# Mutating a minibinder against an HxlR-type helix-turn-helix protein

The target is an HxlR-type helix-turn-helix (HTH) domain-containing protein, and the sequence used may represent just one domain of it. The site is a mostly helical surface, with valines and leucines set among polar and charged residues. All structures and binding effects described here are computed, and none has been measured.

Target sequence: MSQRNTRVTVQVVNADACPVREVLDRVSGKWSVQILVAAAHGPIRFTELERSIEGISRRMLTLTLRNLERDGLITRTVHPTVPPKVEYELTPVARELHETLQRLTNWAERNRVYIAESRAAYDEEHRPDGAGADA

Starting binder, 70 residues: PFSRFSRRARATAVRVASIFFGVDDDDDDAVRRFGPVARFLALYYVLETRDRLGLSDADAADLADYFYSR

Here is the predicted structure of the unmutated complex.
Amino acid sequence: MSQRNTRVTVQVVNADACPVREVLDRVSGKWSVQILVAAAHGPIRFTELERSIEGISRRMLTLTLRNLERDGLITRTVHPTVPPKVEYELTPVARELHETLQRLTNWAERNRVYIAESRAAYDEEHRPDGAGADA
Amino acid sequence: PFSRFSRRARATAVRVASIFFGVDDDDDDAVRRFGPVARFLALYYVLETRDRLGLSDADAADLADYFYSR
């Protein structure tokens, strides 16, 4: 416990920073993920989001967009058309996050078979198999 | 698991569970042991690859519910 207080002194310098865990908590909601992925393709309207995200209510979409805007992950733009049109777009911060996540998931998919084969080979070496025992 | 999962959605769920949760014997219980980060990455992967995997909007919604229920 007292060691945590000593490390809190170092972390006080980062207290206003949004640590990785806290950022991921903001984007890790079921609806937040779906909105961010849908908006990654470019500016998108409320009704387009509502149609593309199956099962979301208008109230939930409104709340989630408001929270994402509050967190600086989505920008809401009102176009002065008749009638006015509202579009949502990823901020540069959210786009950087999206690109980072794409690299991570691409890496996982690319290496899935390799990792599975490596695990199988390790498990085979640690089994009581007669093939290596004859030496 | 949800009985109304399509064959594609179920196959996708198994692949995702292998990649992000490392589960073998436990299905839903092992997923509950991993925190929200693993569930987030799993859903993100599904949504980013849905066209390649042939997932419908309903499939994606069912998988979102699967990773986030309980």

In the starting model, the binder's helix 3 lies across target residues including Leu24, Val33, Val37 and Leu101. Its helix 1 sits by target Arg112, and its helix 4 by target Lys30 and Glu54. Each mutant is made from the baseline, the best design so far, and compared with it.

## The aromatic residues of helix 3 and their surroundings

Y44F+A64E+Y68D gives a large predicted loss. In the baseline, binder Tyr44 packs among target Val33, Val37, Leu101 and Gln102 and hydrogen-bonds to His98. Binder Ala64 and Tyr68 rest against target Lys30, with Tyr68 also covering Ser28 and Gly29 and bonding to the Ser28 backbone. The mutant cannot be placed reliably on the target, so its contacts are unknown, and no single mutation can be blamed.

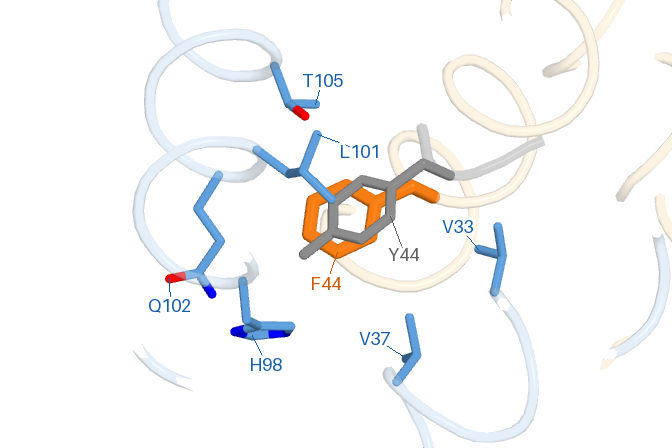
Y44F beside target Val33, Val37, His98 and Leu101, with the old side chain gray, the new one orange and target residues blue. The close-ups each come from a single predicted structure, whose polar contacts are dashed; the text counts only contacts that most of the models share.

F40H+A64N ranks far lower than the baseline. Binder Phe40 normally covers target Leu24, Val27, Ser28, Val33 and Leu101, a largely nonpolar patch that probably suits a polar histidine poorly. However, Asn64 also adds bulk beside target Lys30, and the model settles on no trustworthy arrangement that could separate these effects.

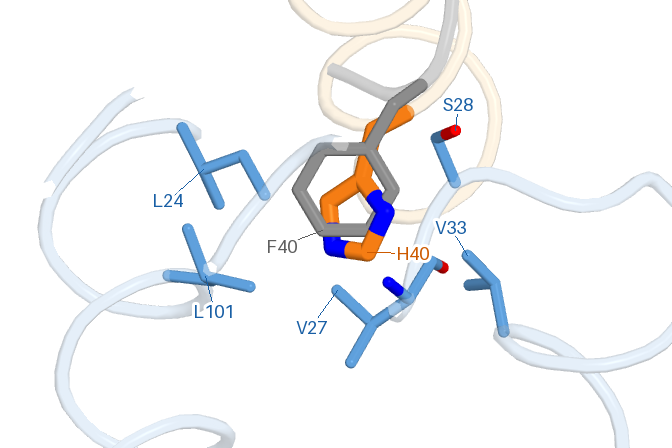
F40H with target Leu24, Val27, Ser28, Val33 and Leu101.

Y44F+L53N is predicted to bind better and becomes the baseline. Binder Phe44 gives up the tyrosine's hydrogen bonds to target His98 but packs against that residue and keeps its other neighbors, so the hydroxyl appears dispensable. Binder position 53 makes no lasting contact as either leucine or asparagine. Helix 1 also engages more, with Ile19 reaching target Ala108 and Glu109, and Phe20 reaching Thr105. Either mutation could be responsible for the gain.

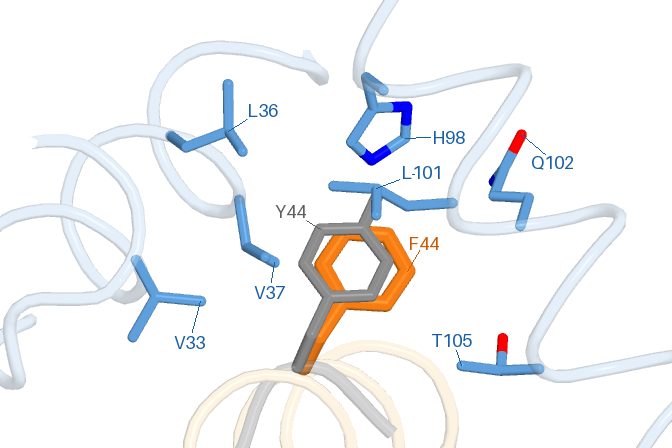
Y44F among target Val33, Val37, His98, Leu101, Gln102 and Thr105.

## Helix 1 and the flanks of the site

F20V+E48L brings a large predicted loss. Binder Phe20 lies against target Thr105 and Ala108, and the shorter valine falls out of contact. Binder Leu48 packs against target His98, Gln102 and Thr105, but cannot make the hydrogen bonds that Glu48 forms with His98 and Gln102. Binder Ile19 also leaves target Ala108 and Glu109, and binder Leu41 leaves Leu104. The new nonpolar contacts apparently cannot make up for these losses.

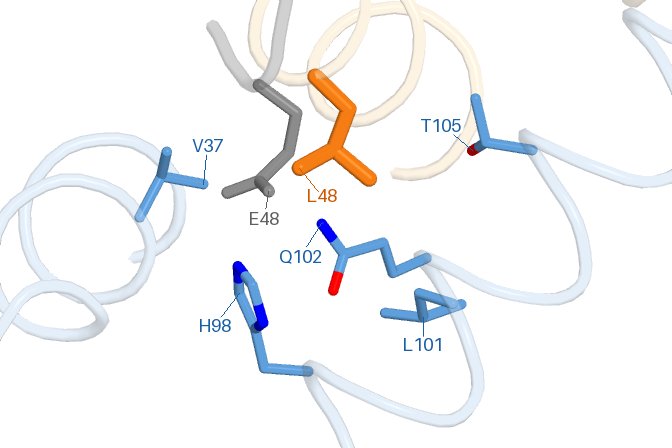
E48L next to target His98, Gln102 and Thr105.

With I19E+Y68P, the design ranks far lower. Binder Ile19 packs against target Ala108, Glu109 and Arg112, where a glutamate would bring a like charge close to Glu109. Proline at binder position 68 removes the ring lying over target Ser28 to Lys30 and may disturb helix 4. Both explanations are tentative, because the mutant has no dependable modelled position.

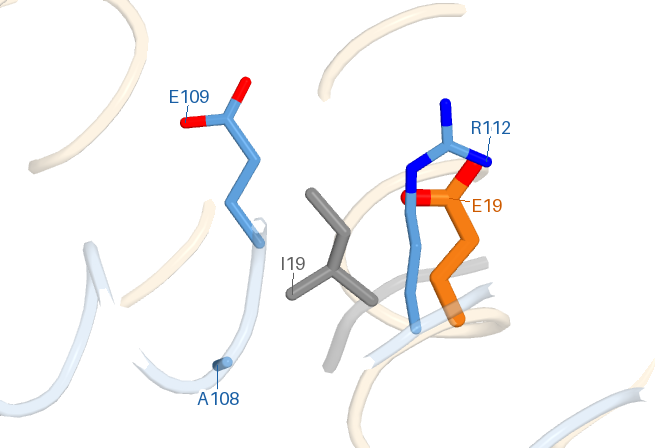
I19E laid onto the earlier design's pose, near target Ala108, Glu109 and Arg112.

D57A leaves predicted binding about the same, and the baseline stands. Binder Asp57 sits near the similarly charged target Glu54, which the alanine only grazes. Any repulsion at this edge seems to cost little.

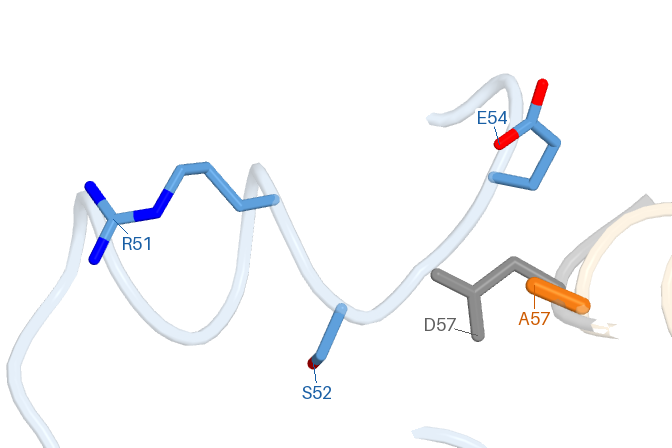
D57A near target Arg51, Ser52 and Glu54.

L47I is predicted to bind worse. Binder Leu47 touches target Val33, Gln34 and Val37, whereas isoleucine keeps Gln34 and Val37 but misses Val33. The two side chains are equal in size and similarly hydrophobic, so shape is the likely cause: isoleucine branches nearer the backbone and fills the space differently.

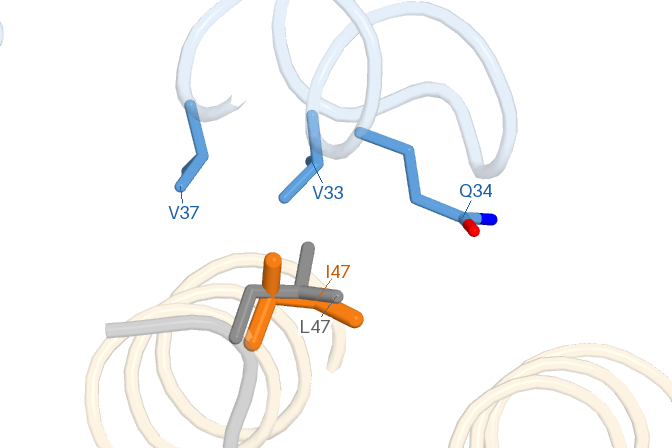
L47I against target Val33, Gln34 and Val37.

S18I also ranks lower. Both serine and isoleucine at this binder position only brush target Arg112, so the contacts do not explain the result. A small polar residue may simply suit this charged rim better.

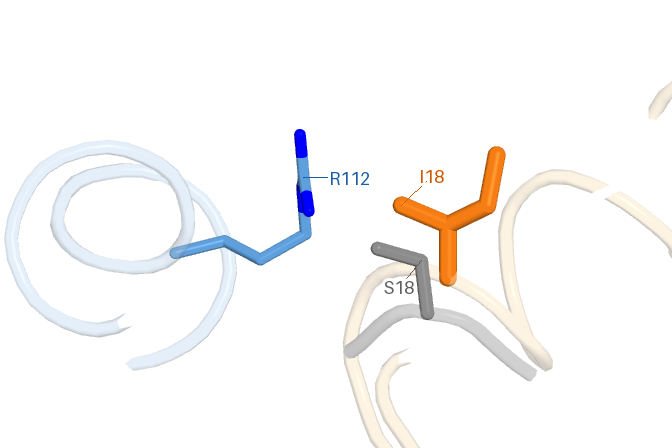
S18I beside target Arg112.

## The rim and positions away from the target

V16T+D57A+A60V yields a predicted gain, and all three mutations are carried forward. Binder position 16 stays clear of the target, Ala57 again grazes target Glu54, and Val60 makes a new, faint contact with target Gln34. Since D57A alone changed little, the gain probably needs V16T, A60V or some combination of the mutations.

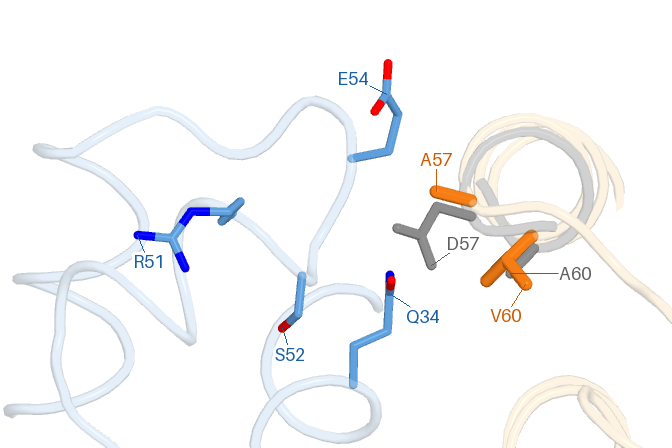
D57A and A60V near target Gln34, Arg51, Ser52 and Glu54.

F34A ranks higher and joins the baseline. Neither side chain at this position in the binder's helix 2 holds a contact with the target, yet binder Leu41 now packs against target Thr105. The effect is presumably indirect, perhaps because removing the ring lets helix 3 settle differently.

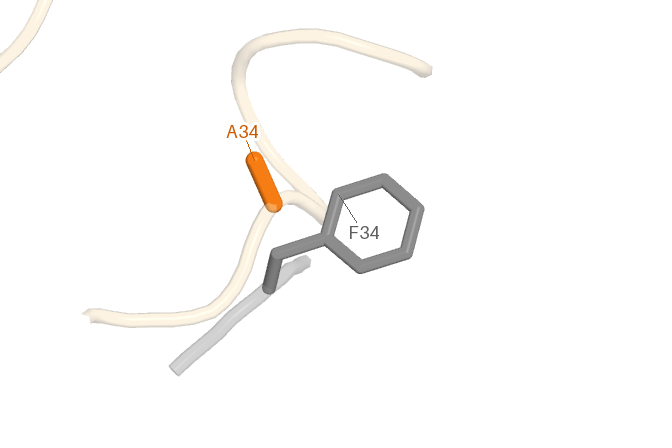
F34A, with no target residue close enough to be drawn.

R7P makes no appreciable difference to the prediction and is not kept. This position in the binder's helix 1 is off the interface before and after. Proline often disrupts helices, but may be tolerated this close to the start of the chain.

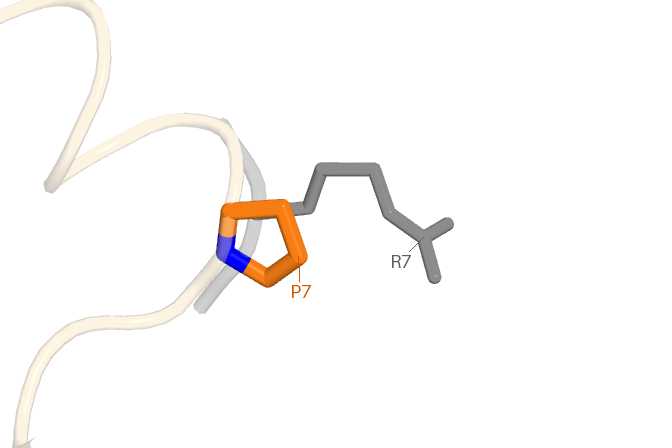
R7P, with no target residue within drawing range.

F21L+D26P is predicted to bind better, making it the new baseline. Binder position 21, in helix 1, and position 26, in a loop, remain without steady target contacts. Elsewhere, binder Val37 and Phe40 regain the packing on target Leu24 seen in the starting model, while binder Leu41 loses Thr105. A stiffer loop or altered internal packing could be behind this shift, but neither mutation is tested alone.

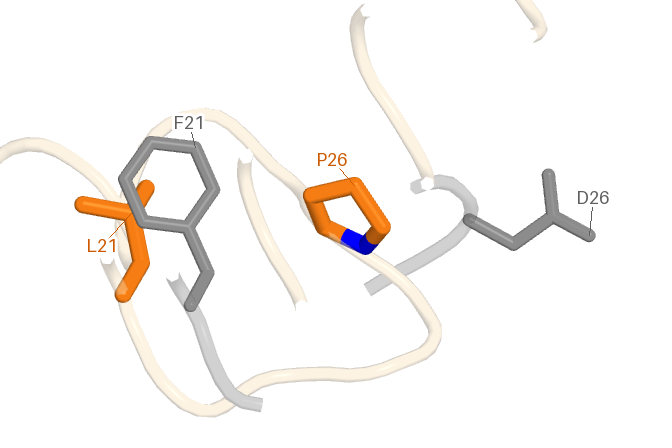
F21L and D26P, with no target residue near enough to show.

## The patch around target Val33

L43N+F44V produces a large predicted loss. Binder Leu43 packs against target Lys30 and Val33, and asparagine holds neither contact. Binder Phe44 spans target Val33, Val37, His98, Leu101, Gln102 and Thr105, of which valine retains only Leu101 and Thr105. Both positions withdraw from Val33, which probably leaves the hydrophobic center poorly covered.

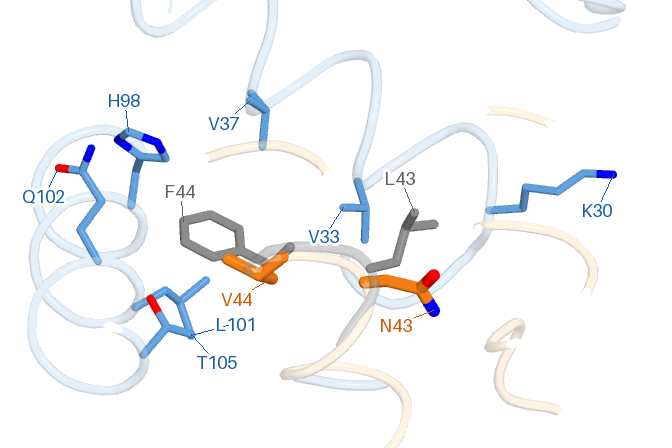
F44V and L43N with target Lys30, Val33, Val37, His98 and Leu101.

L43H+L47F ranks far lower, too. Binder His43 preserves the packing on target Lys30 and Val33 and adds a hydrogen bond to Gln34. Binder Phe47, like the earlier isoleucine, keeps target Gln34 and Val37 but misses Val33. Binder Phe44 also loses Val33 and binder Ala64 loses Lys30, although Ala57 now packs on target Glu54. The rings may be pushing the surfaces out of register, at a cost the new contacts do not repay.

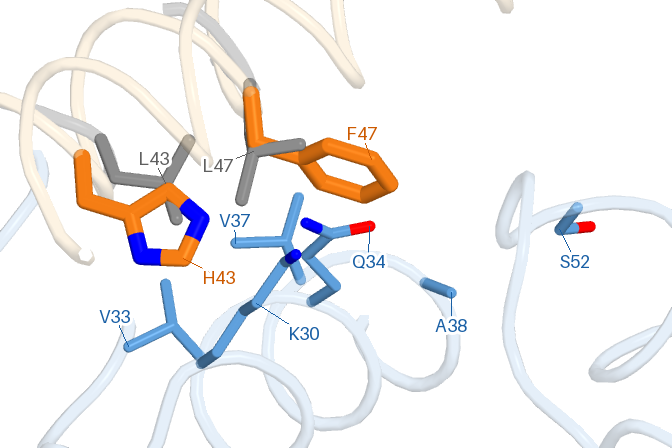
L47F and L43H around target Lys30, Val33, Gln34 and Val37.

F44T on its own is predicted to bind worse. Of the broad surface under binder Phe44, threonine touches only target Thr105. This isolates position 44 and suggests that it needs the reach of a large side chain. The loss is smaller than with L43N+F44V, which hints that Leu43 matters as well, though valine and threonine are not equivalent.

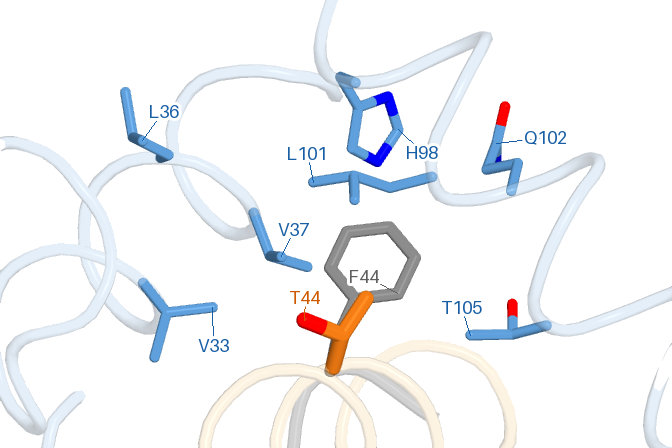
F44T with target Val33, Val37, His98, Leu101, Gln102 and Thr105.

## The polar edges and a binder loop

For R52Y+Y68F, the predicted loss is large. Binder Arg52 forms a salt bridge with target Glu109, while tyrosine there makes no stable contact. Binder Phe68 still lies over target Ser28, Gly29 and Lys30, but lacks the hydroxyl to bond with the Ser28 backbone. Binder Glu48 also loses its packing on target Gln102. The polar links on either side of the core probably matter, though their shares cannot be separated.

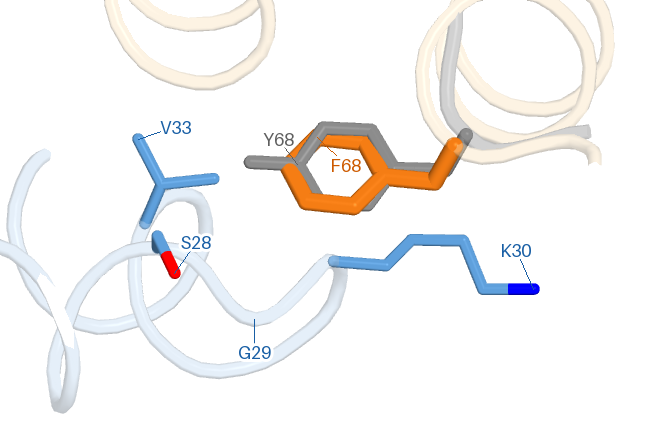
Y68F over target Ser28, Gly29 and Lys30, with Val33 nearby.

S56T ranks about level with the baseline and is not adopted. This binder loop residue has no persistent target contact in either form, so the added methyl group seems to have little to act on.

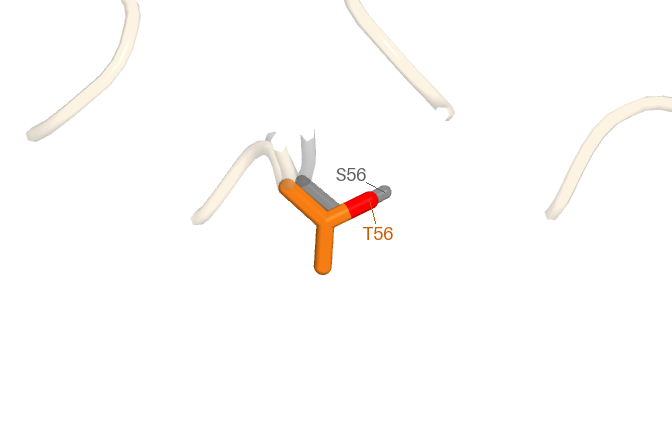
S56T, with no target residue close enough to appear.

## The resulting design and what the target wants

The best design carries V16T+F21L+D26P+F34A+Y44F+L53N+D57A+A60V. It ranks far higher than the start, and its interface is predicted with confidence.

Its sequence: PFSRFSRRARATAVRTASIFLGVDDPDDDAVRRAGPVARFLALFYVLETRDRNGLSAADVADLADYFYSR

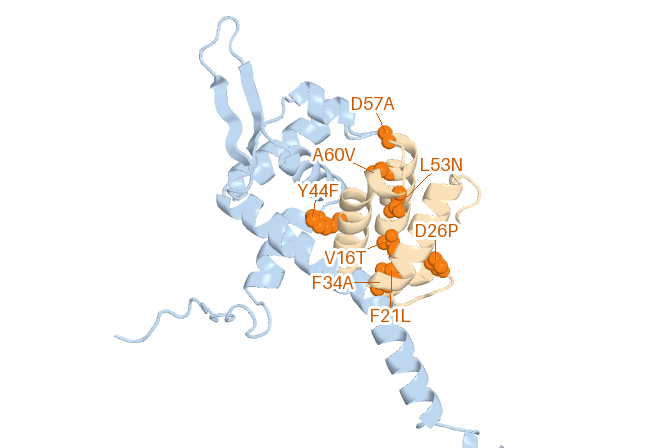
The whole final complex, with the target pale blue, the binder pale orange and side chains that differ from the start as orange spheres.

The predictions favor a hydrophobic helix 3 face fitted closely over target Leu24, Val33, Val37 and Leu101, with phenylalanine at binder positions 40 and 44 and leucine at 43 and 47. Single mutations support the large ring at 44 and the shape of leucine at 47, whereas the evidence for 40 and 43 comes from combined changes. Binder Ile19 and Phe20 extend this nonpolar cover toward target Thr105 and Ala108.

Around that core, the models favor matched polar partners: binder Glu48 with target His98 and Gln102, binder Arg52 with target Glu109, and binder Tyr68 with the target Ser28 backbone. Each is supported only by combined mutants. The final model also has binder Ser18 hydrogen-bonded to target Arg112, binder Arg15 and Tyr45 engaging target Glu109, and binder Asp65 paired with target Lys30 beside a small Ala64.

The predictions argue against shrinking the core side chains, making them polar, reshaping Leu47, or trading rim hydrogen bonds and salt bridges for nonpolar contact. Positions off the interface remain worth varying, since every predicted gain includes a mutation at one.